Designing a minibinder against ribosomal protein bL21

An aspartate stands out at this site on large ribosomal subunit protein bL21 from the Parcubacteria group: it is a negative charge on strands otherwise rich in leucine, valine and isoleucine. All structures and binding outcomes below are computational predictions, and none comes from an assay.

Target sequence: MLAVIKTGGKQYKVSPNDKIKIEKIDQEEGSEVVFEDVLLLDNEKEVLIGTPRVEGAKVVAKIIKQARYPKVMTYKFKPKKRYKLKQGHKQYYTEIQITEIKN

Starting binder, 90 residues: SRAKRILHRIFMRILRRIIVLAFGQNVDFGGMSPREVRRYRIRQVRRMGRKGKRILRRILRMGRFPRLTRRMIREVDRVVRLIIPILRAA

The predicted pose of the binder on its target:
Amino acid sequence: MLAVIKTGGKQYKVSPNDKIKIEKIDQEEGSEVVFEDVLLLDNEKEVLIGTPRVEGAKVVAKIIKQARYPKVMTYKFKPKKRYKLKQGHKQYYTEIQITEIKN
Amino acid sequence: SRAKRILHRIFMRILRRIIVLAFGQNVDFGGMSPREVRRYRIRQVRRMGRKGKRILRRILRMGRFPRLTRRMIREVDRVVRLIIPILRAA
Repeated sequence: MLAVIKTGGKQYKVSPNDKIKIEKIDQEEGSEVVFEDVLLLDNEKEVLIGTPRVEGAKVVAKIIKQARYPKVMTYKFKPKKRYKLKQGHKQYYTEIQITEIKN
Repeated sequence: SRAKRILHRIFMRILRRIIVLAFGQNVDFGGMSPREVRRYRIRQVRRMGRKGKRILRRILRMGRFPRLTRRMIREVDRVVRLIIPILRAA
């Protein structure tokens, strides 16, 4: 069984027990989160595609970790000036583990 | 019947492959931009849709479940048509 969820403006293919990194959700580690914005569900018998959501479908997950991606250095070159080393900005993510896909 | 279950398994495998090509996260796209990734996924989804229909058309010519097989071919088309806008909006 799998689903596609939309959260934080992005889409994620998920199956039970998957660990994935998503756009940050402001909830504590260890807490449960439920995604109702399910765009697609494959229940092994059929594929349900939402218009825009699959009604009655939910994806349950546990928040494992609130973290940041490593900083990314960006270089700019100007022909007559020394380039300035730029640090990447901080990008936060939430790591979740999928516990259940309900429909 | 066993033959009908085998046909259904083939059909679901085609659909699952389309979904994985569209939304799978375990693929390294290297230095591709988000727009380039989106375009690539749309191409792969369309390609797999055509391949899936060719497989089902071969089964349709065998004649065992013609109405069911025609329905499955239409469903492959529908799934591809509905997935592409989702990818473009990403």

The binder meets the target through helix 1, the loop after it, and helix 3. Mutations always refer to the binder. Each variant is made from, and compared with, the best design so far, called the reference.

Variant 1. M12->I + I86->R ranks worse than the starting design. In the reference, M12 of helix 1 lies against target E44, K45 and E46, while I86 of helix 3 touches target L39. The variant has no reliable docked position. A charge beside leucine may be costly, but either mutation could be responsible.

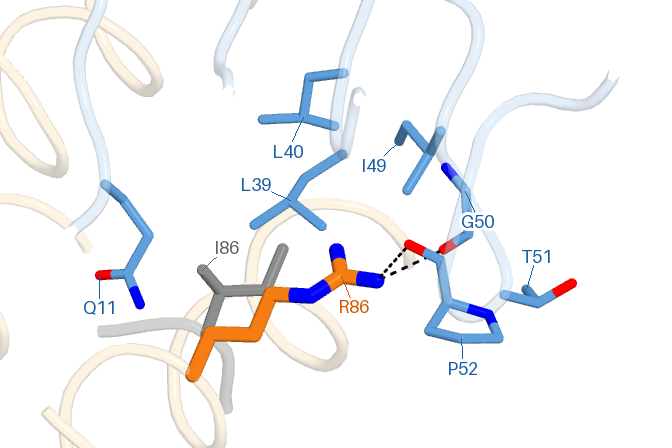
I86->R near target L39, L40 and I49, with the old side chain in gray, the new one in orange and target residues in blue. In every panel, a dashed line is a polar contact in that particular model; a bond that most other predictions lack is treated as absent in the text.

Variant 2. F23->H is expected to be a much weaker binder. F23, in helix 1, rests on target V4, and with histidine the complex can no longer be placed with confidence. Histidine keeps a ring but is smaller and more polar, which probably suits a valine surface poorly.

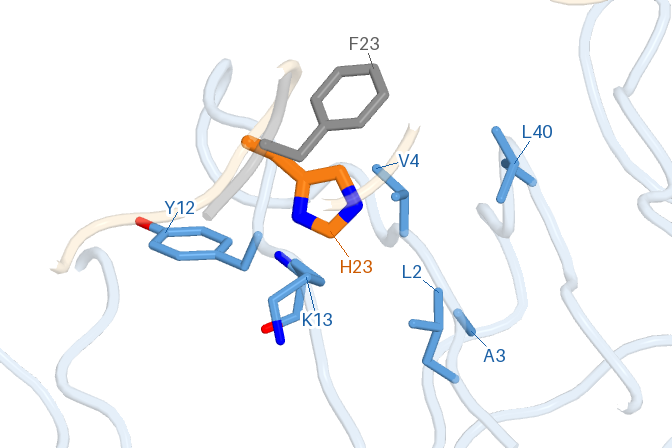
F23->H overlaid on the reference pose, near target L2, V4 and K13.

Variant 3. R16->E ranks far lower. R16, in helix 1, forms a salt bridge with the site's aspartate, target D42. Glutamate would set one negative charge against another, a likely reason why no dependable pose emerges.

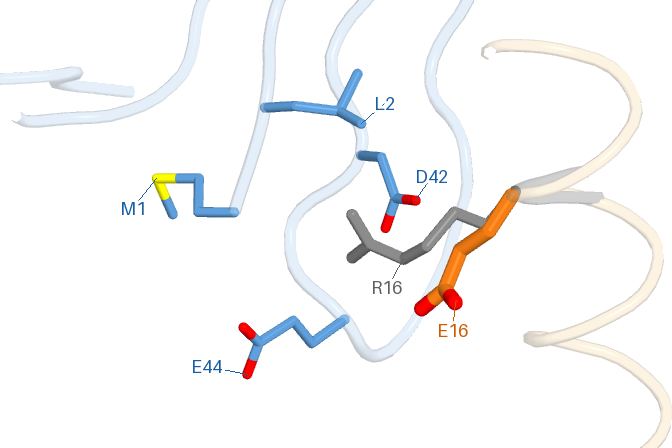
R16->E overlaid on the reference pose, near target D42 and E44.

Variant 4. With R16->K + F23->L, the design is predicted to bind much more weakly. Both changes look conservative, yet the docking becomes uncertain. Lysine offers target D42 fewer hydrogen-bond donors than arginine, and leucine offers target V4 no flat ring. Their effects cannot be separated here.

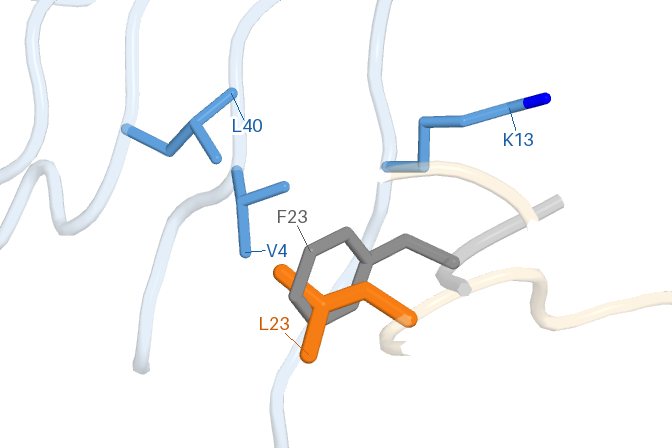
F23->L near target V4, K13 and L40.

Variant 5. Q25->E + V79->E ranks far worse. Loop residue Q25 lies along target Y12 and K13 and hydrogen-bonds to the K13 backbone, while V79 of helix 3 touches target I49. The variant finds no convincing pose. Glutamate lacks glutamine's amide donor and is a poor substitute for buried valine, so either could contribute.

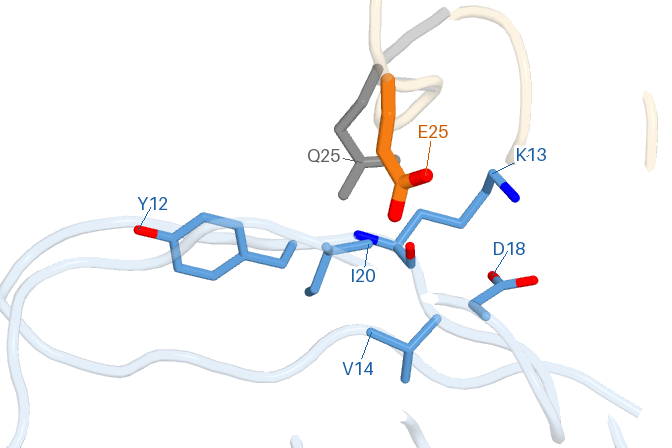
Q25->E overlaid on the reference pose, near target Y12 and K13.

Variant 6. I19->K + F23->L also ranks much lower. I19, in helix 1, covers target L40 and V47, one turn from the contact of F23 with target V4. No trustworthy pose remains. Lysine would bring charge into a nonpolar patch, although the loss of the ring might be enough by itself.

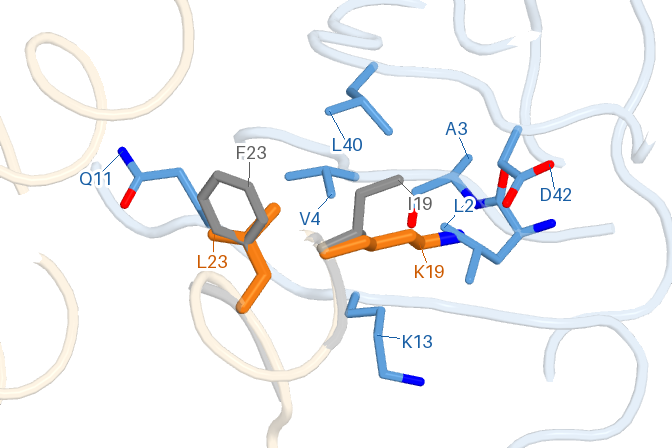
I19->K + F23->L overlaid on the reference pose, near target V4, L40 and D42.

Variant 7. F23->V is predicted to bind far more weakly. Valine is nonpolar but short, and the model cannot settle on a pose. Taken with the histidine result, this suggests that covering target V4 takes both size and hydrophobicity.

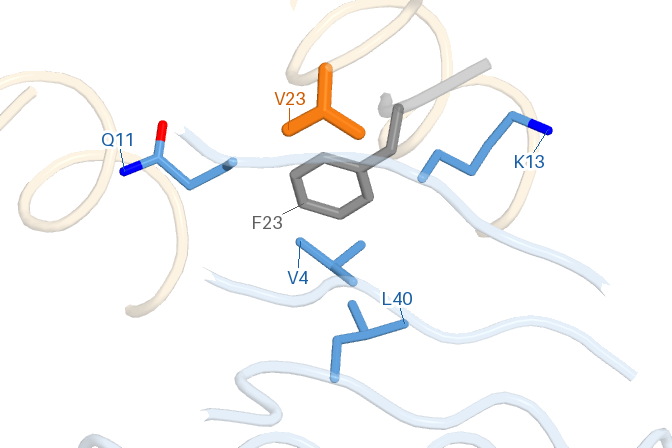
F23->V near target V4, Q11, K13 and L40.

Variant 8. R16->Y + F23->L ranks far worse, again without a credible pose. Tyrosine cannot form the salt bridge to target D42, and leucine replaces the ring on target V4. Since F23->L never appears alone, its share is unknown.

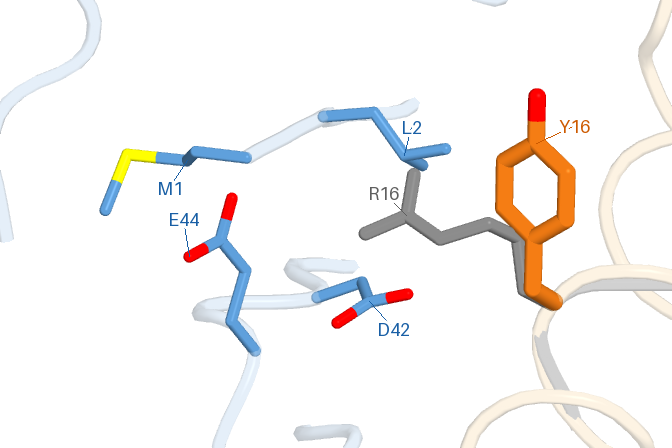
R16->Y overlaid on the reference pose, near target L2, D42 and E44.

Variant 9. M12->R + Q44->R ranks higher and becomes the reference. Where methionine lay along target E44, K45 and E46, R12 forms a salt bridge with target D42 and still touches E44. Binder R16 also gains a salt bridge to target E44. Binder position 44, in helix 2, makes no lasting contact before or after. Better pairing with the acidic patch is the likely explanation, though neither mutation is tested alone.

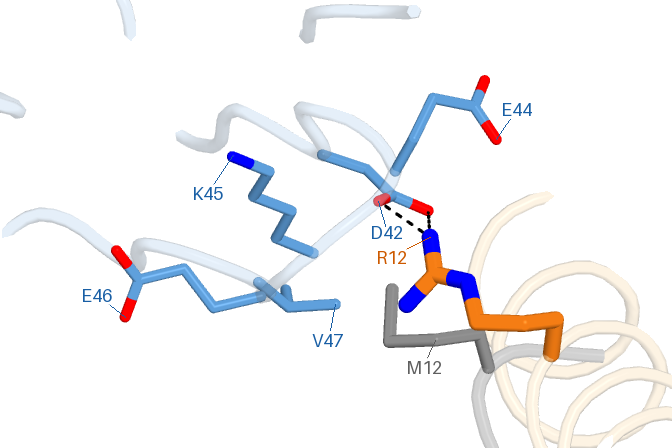
M12->R near target D42, E44, K45 and V47.

Variant 10. L15->F + R78->V is expected to be a much weaker binder. L15 of helix 1 only grazes target V47, whereas F15 reaches target L40, D42 and V47. Binder I19 and F23 add contacts too. However, V78 in helix 3 loses the arginine's hydrogen bond to the target V47 backbone, and binder R16 loses its bridge to target E44. The extra packing apparently does not repay these polar losses.

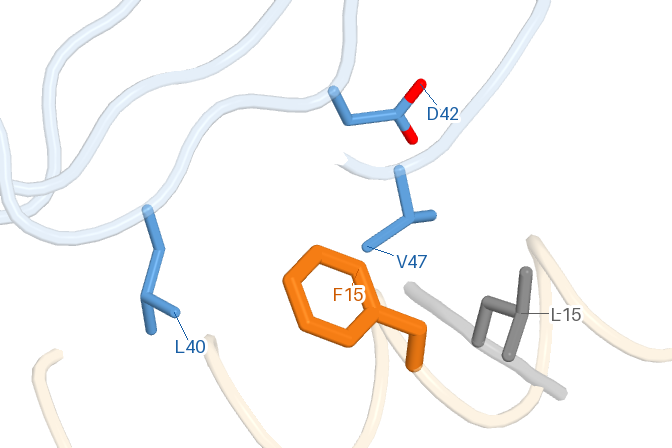
L15->F near target L40, D42 and V47.

Variant 11. R12->F + I86->Q ranks far lower, and its docking is uncertain. Phenylalanine cannot keep the salt bridge from R12 to target D42. Glutamine puts a polar group where I86 brushes target Q11, L39, I49 and G50. Both are plausible costs.

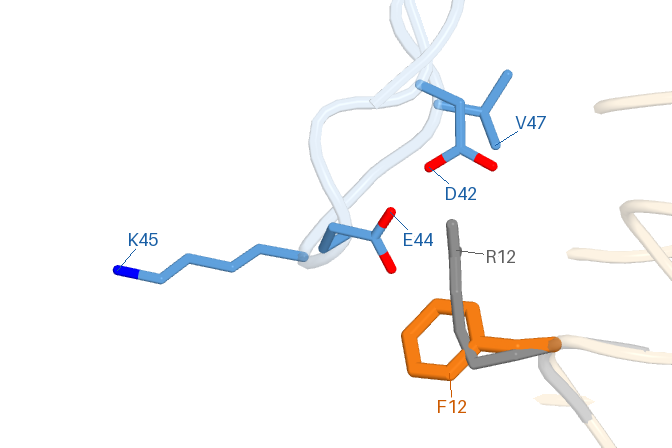
R12->F overlaid on the reference pose, near target D42, E44 and V47.

Variant 12. I86->M ranks worse. Methionine settles against target L39 and I49, which isoleucine only skims, but binder R16 loses its salt bridge to target D42. That distant loss may outweigh the closer local fit.

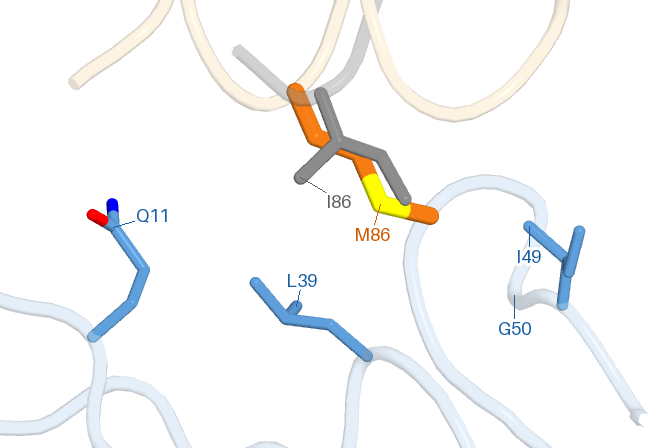
I86->M near target Q11, L39, I49 and G50.

Variant 13. V79->I + I86->L is predicted to bind far more tightly, and both mutations are carried forward. I79 keeps valine's contacts with target V47 and I49, using a slightly larger side chain. L86 replaces glancing contacts with packing against target L39 and P52, and binder F23 now reaches target Q11. The pair probably fits this nonpolar surface more snugly, but the credit cannot be divided.

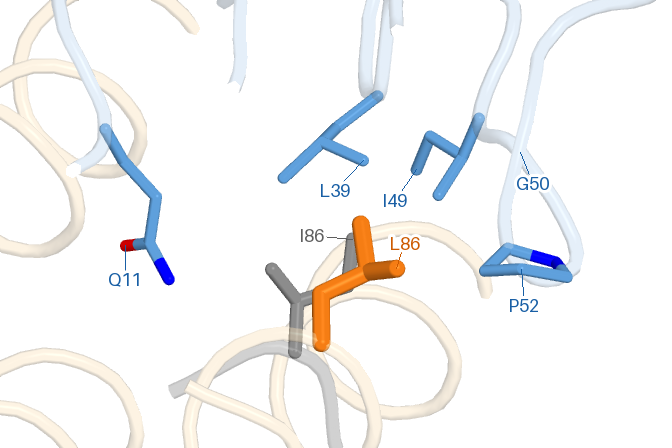
I86->L near target L39, I49 and P52.

Variant 14. R12->F + R78->Q ranks much worse. F12 lies on target E46 and V47 instead of bridging to D42. Q78 touches target I49 and hydrogen-bonds to the backbone of G50 instead of V47. The binder shifts, and although L15 and I19 find new partners, I19 leaves target L40, V20 leaves target K13, and F23 leaves target V4. The arginines may help hold the binder in register.

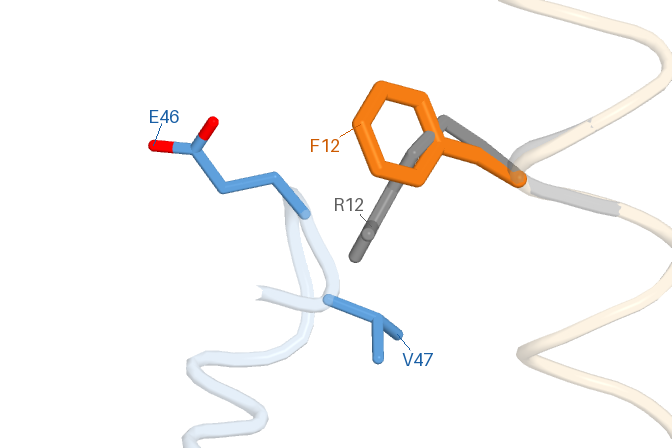
R12->F near target E46 and V47, with the reference overlaid on the variant's pose.

Variant 15. L82->E ranks better and becomes the reference. Glutamate in helix 3 touches target I49 as leucine did, while binder F23 loses its contact with target Q11. These contacts do not explain the gain. Perhaps the side chain's carbons pack while its charge stays in solvent.

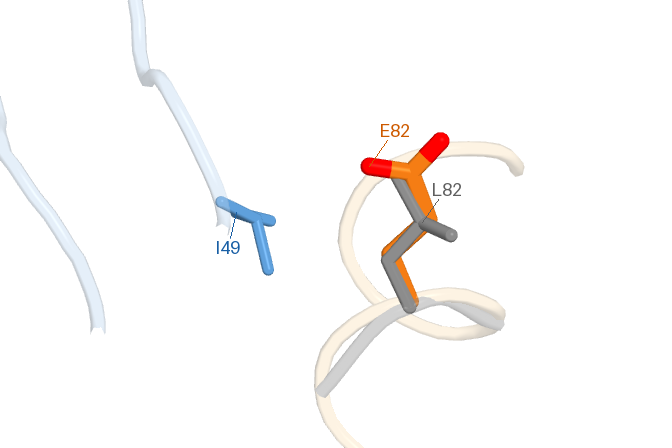
L82->E beside target I49.

Variant 16. V37->I ranks about the same, so the reference stands. This helix 2 position makes no steady contact with the target as either residue.

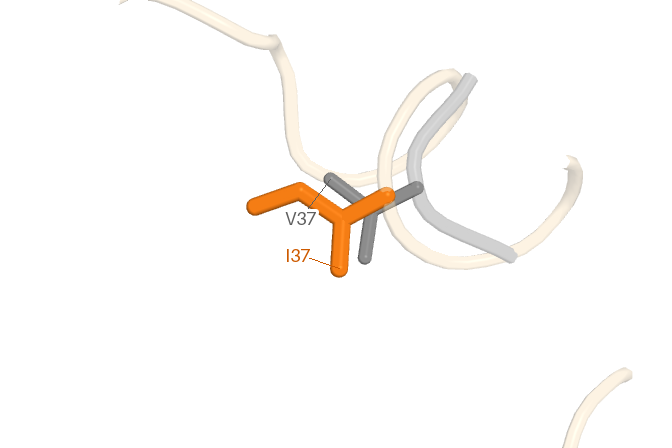
V37->I, with no target residue close enough to be drawn.

The best design is variant 15, which carries M12->R + Q44->R + V79->I + L82->E + I86->L. It ranks far higher than the start, and its interface is predicted with confidence.

Final sequence: SRAKRILHRIFRRILRRIIVLAFGQNVDFGGMSPREVRRYRIRRVRRMGRKGKRILRRILRMGRFPRLTRRMIREVDRIVREIIPLLRAA

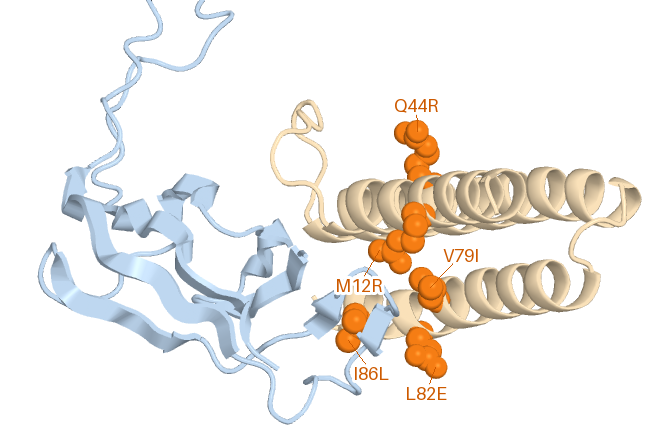
The final complex, with the target in pale blue, the binder in pale orange and side chains that differ from the start as orange spheres.

What does this target want? The predictions favor arginines at binder positions 12 and 16, facing target D42 and E44. Beside them, they favor a nonpolar surface: F23 on target V4, I19 and I83 on target L40, I79 on target V47 and I49, and L86 on target L39, I49 and P52. Binder Q25 and R78 supply hydrogen bonds to the backbone of target K13 and V47, respectively, though neither is tested alone. Binder position 82 does better with glutamate than with leucine.

The predictions argue against an acid at binder position 16, a smaller or more polar residue at 23, and methionine at 86. With less certainty, because the mutations come in pairs, they also disfavor charge at 19 or 79, polar residues at 86, and giving up the arginines at 12 or 78 for extra packing.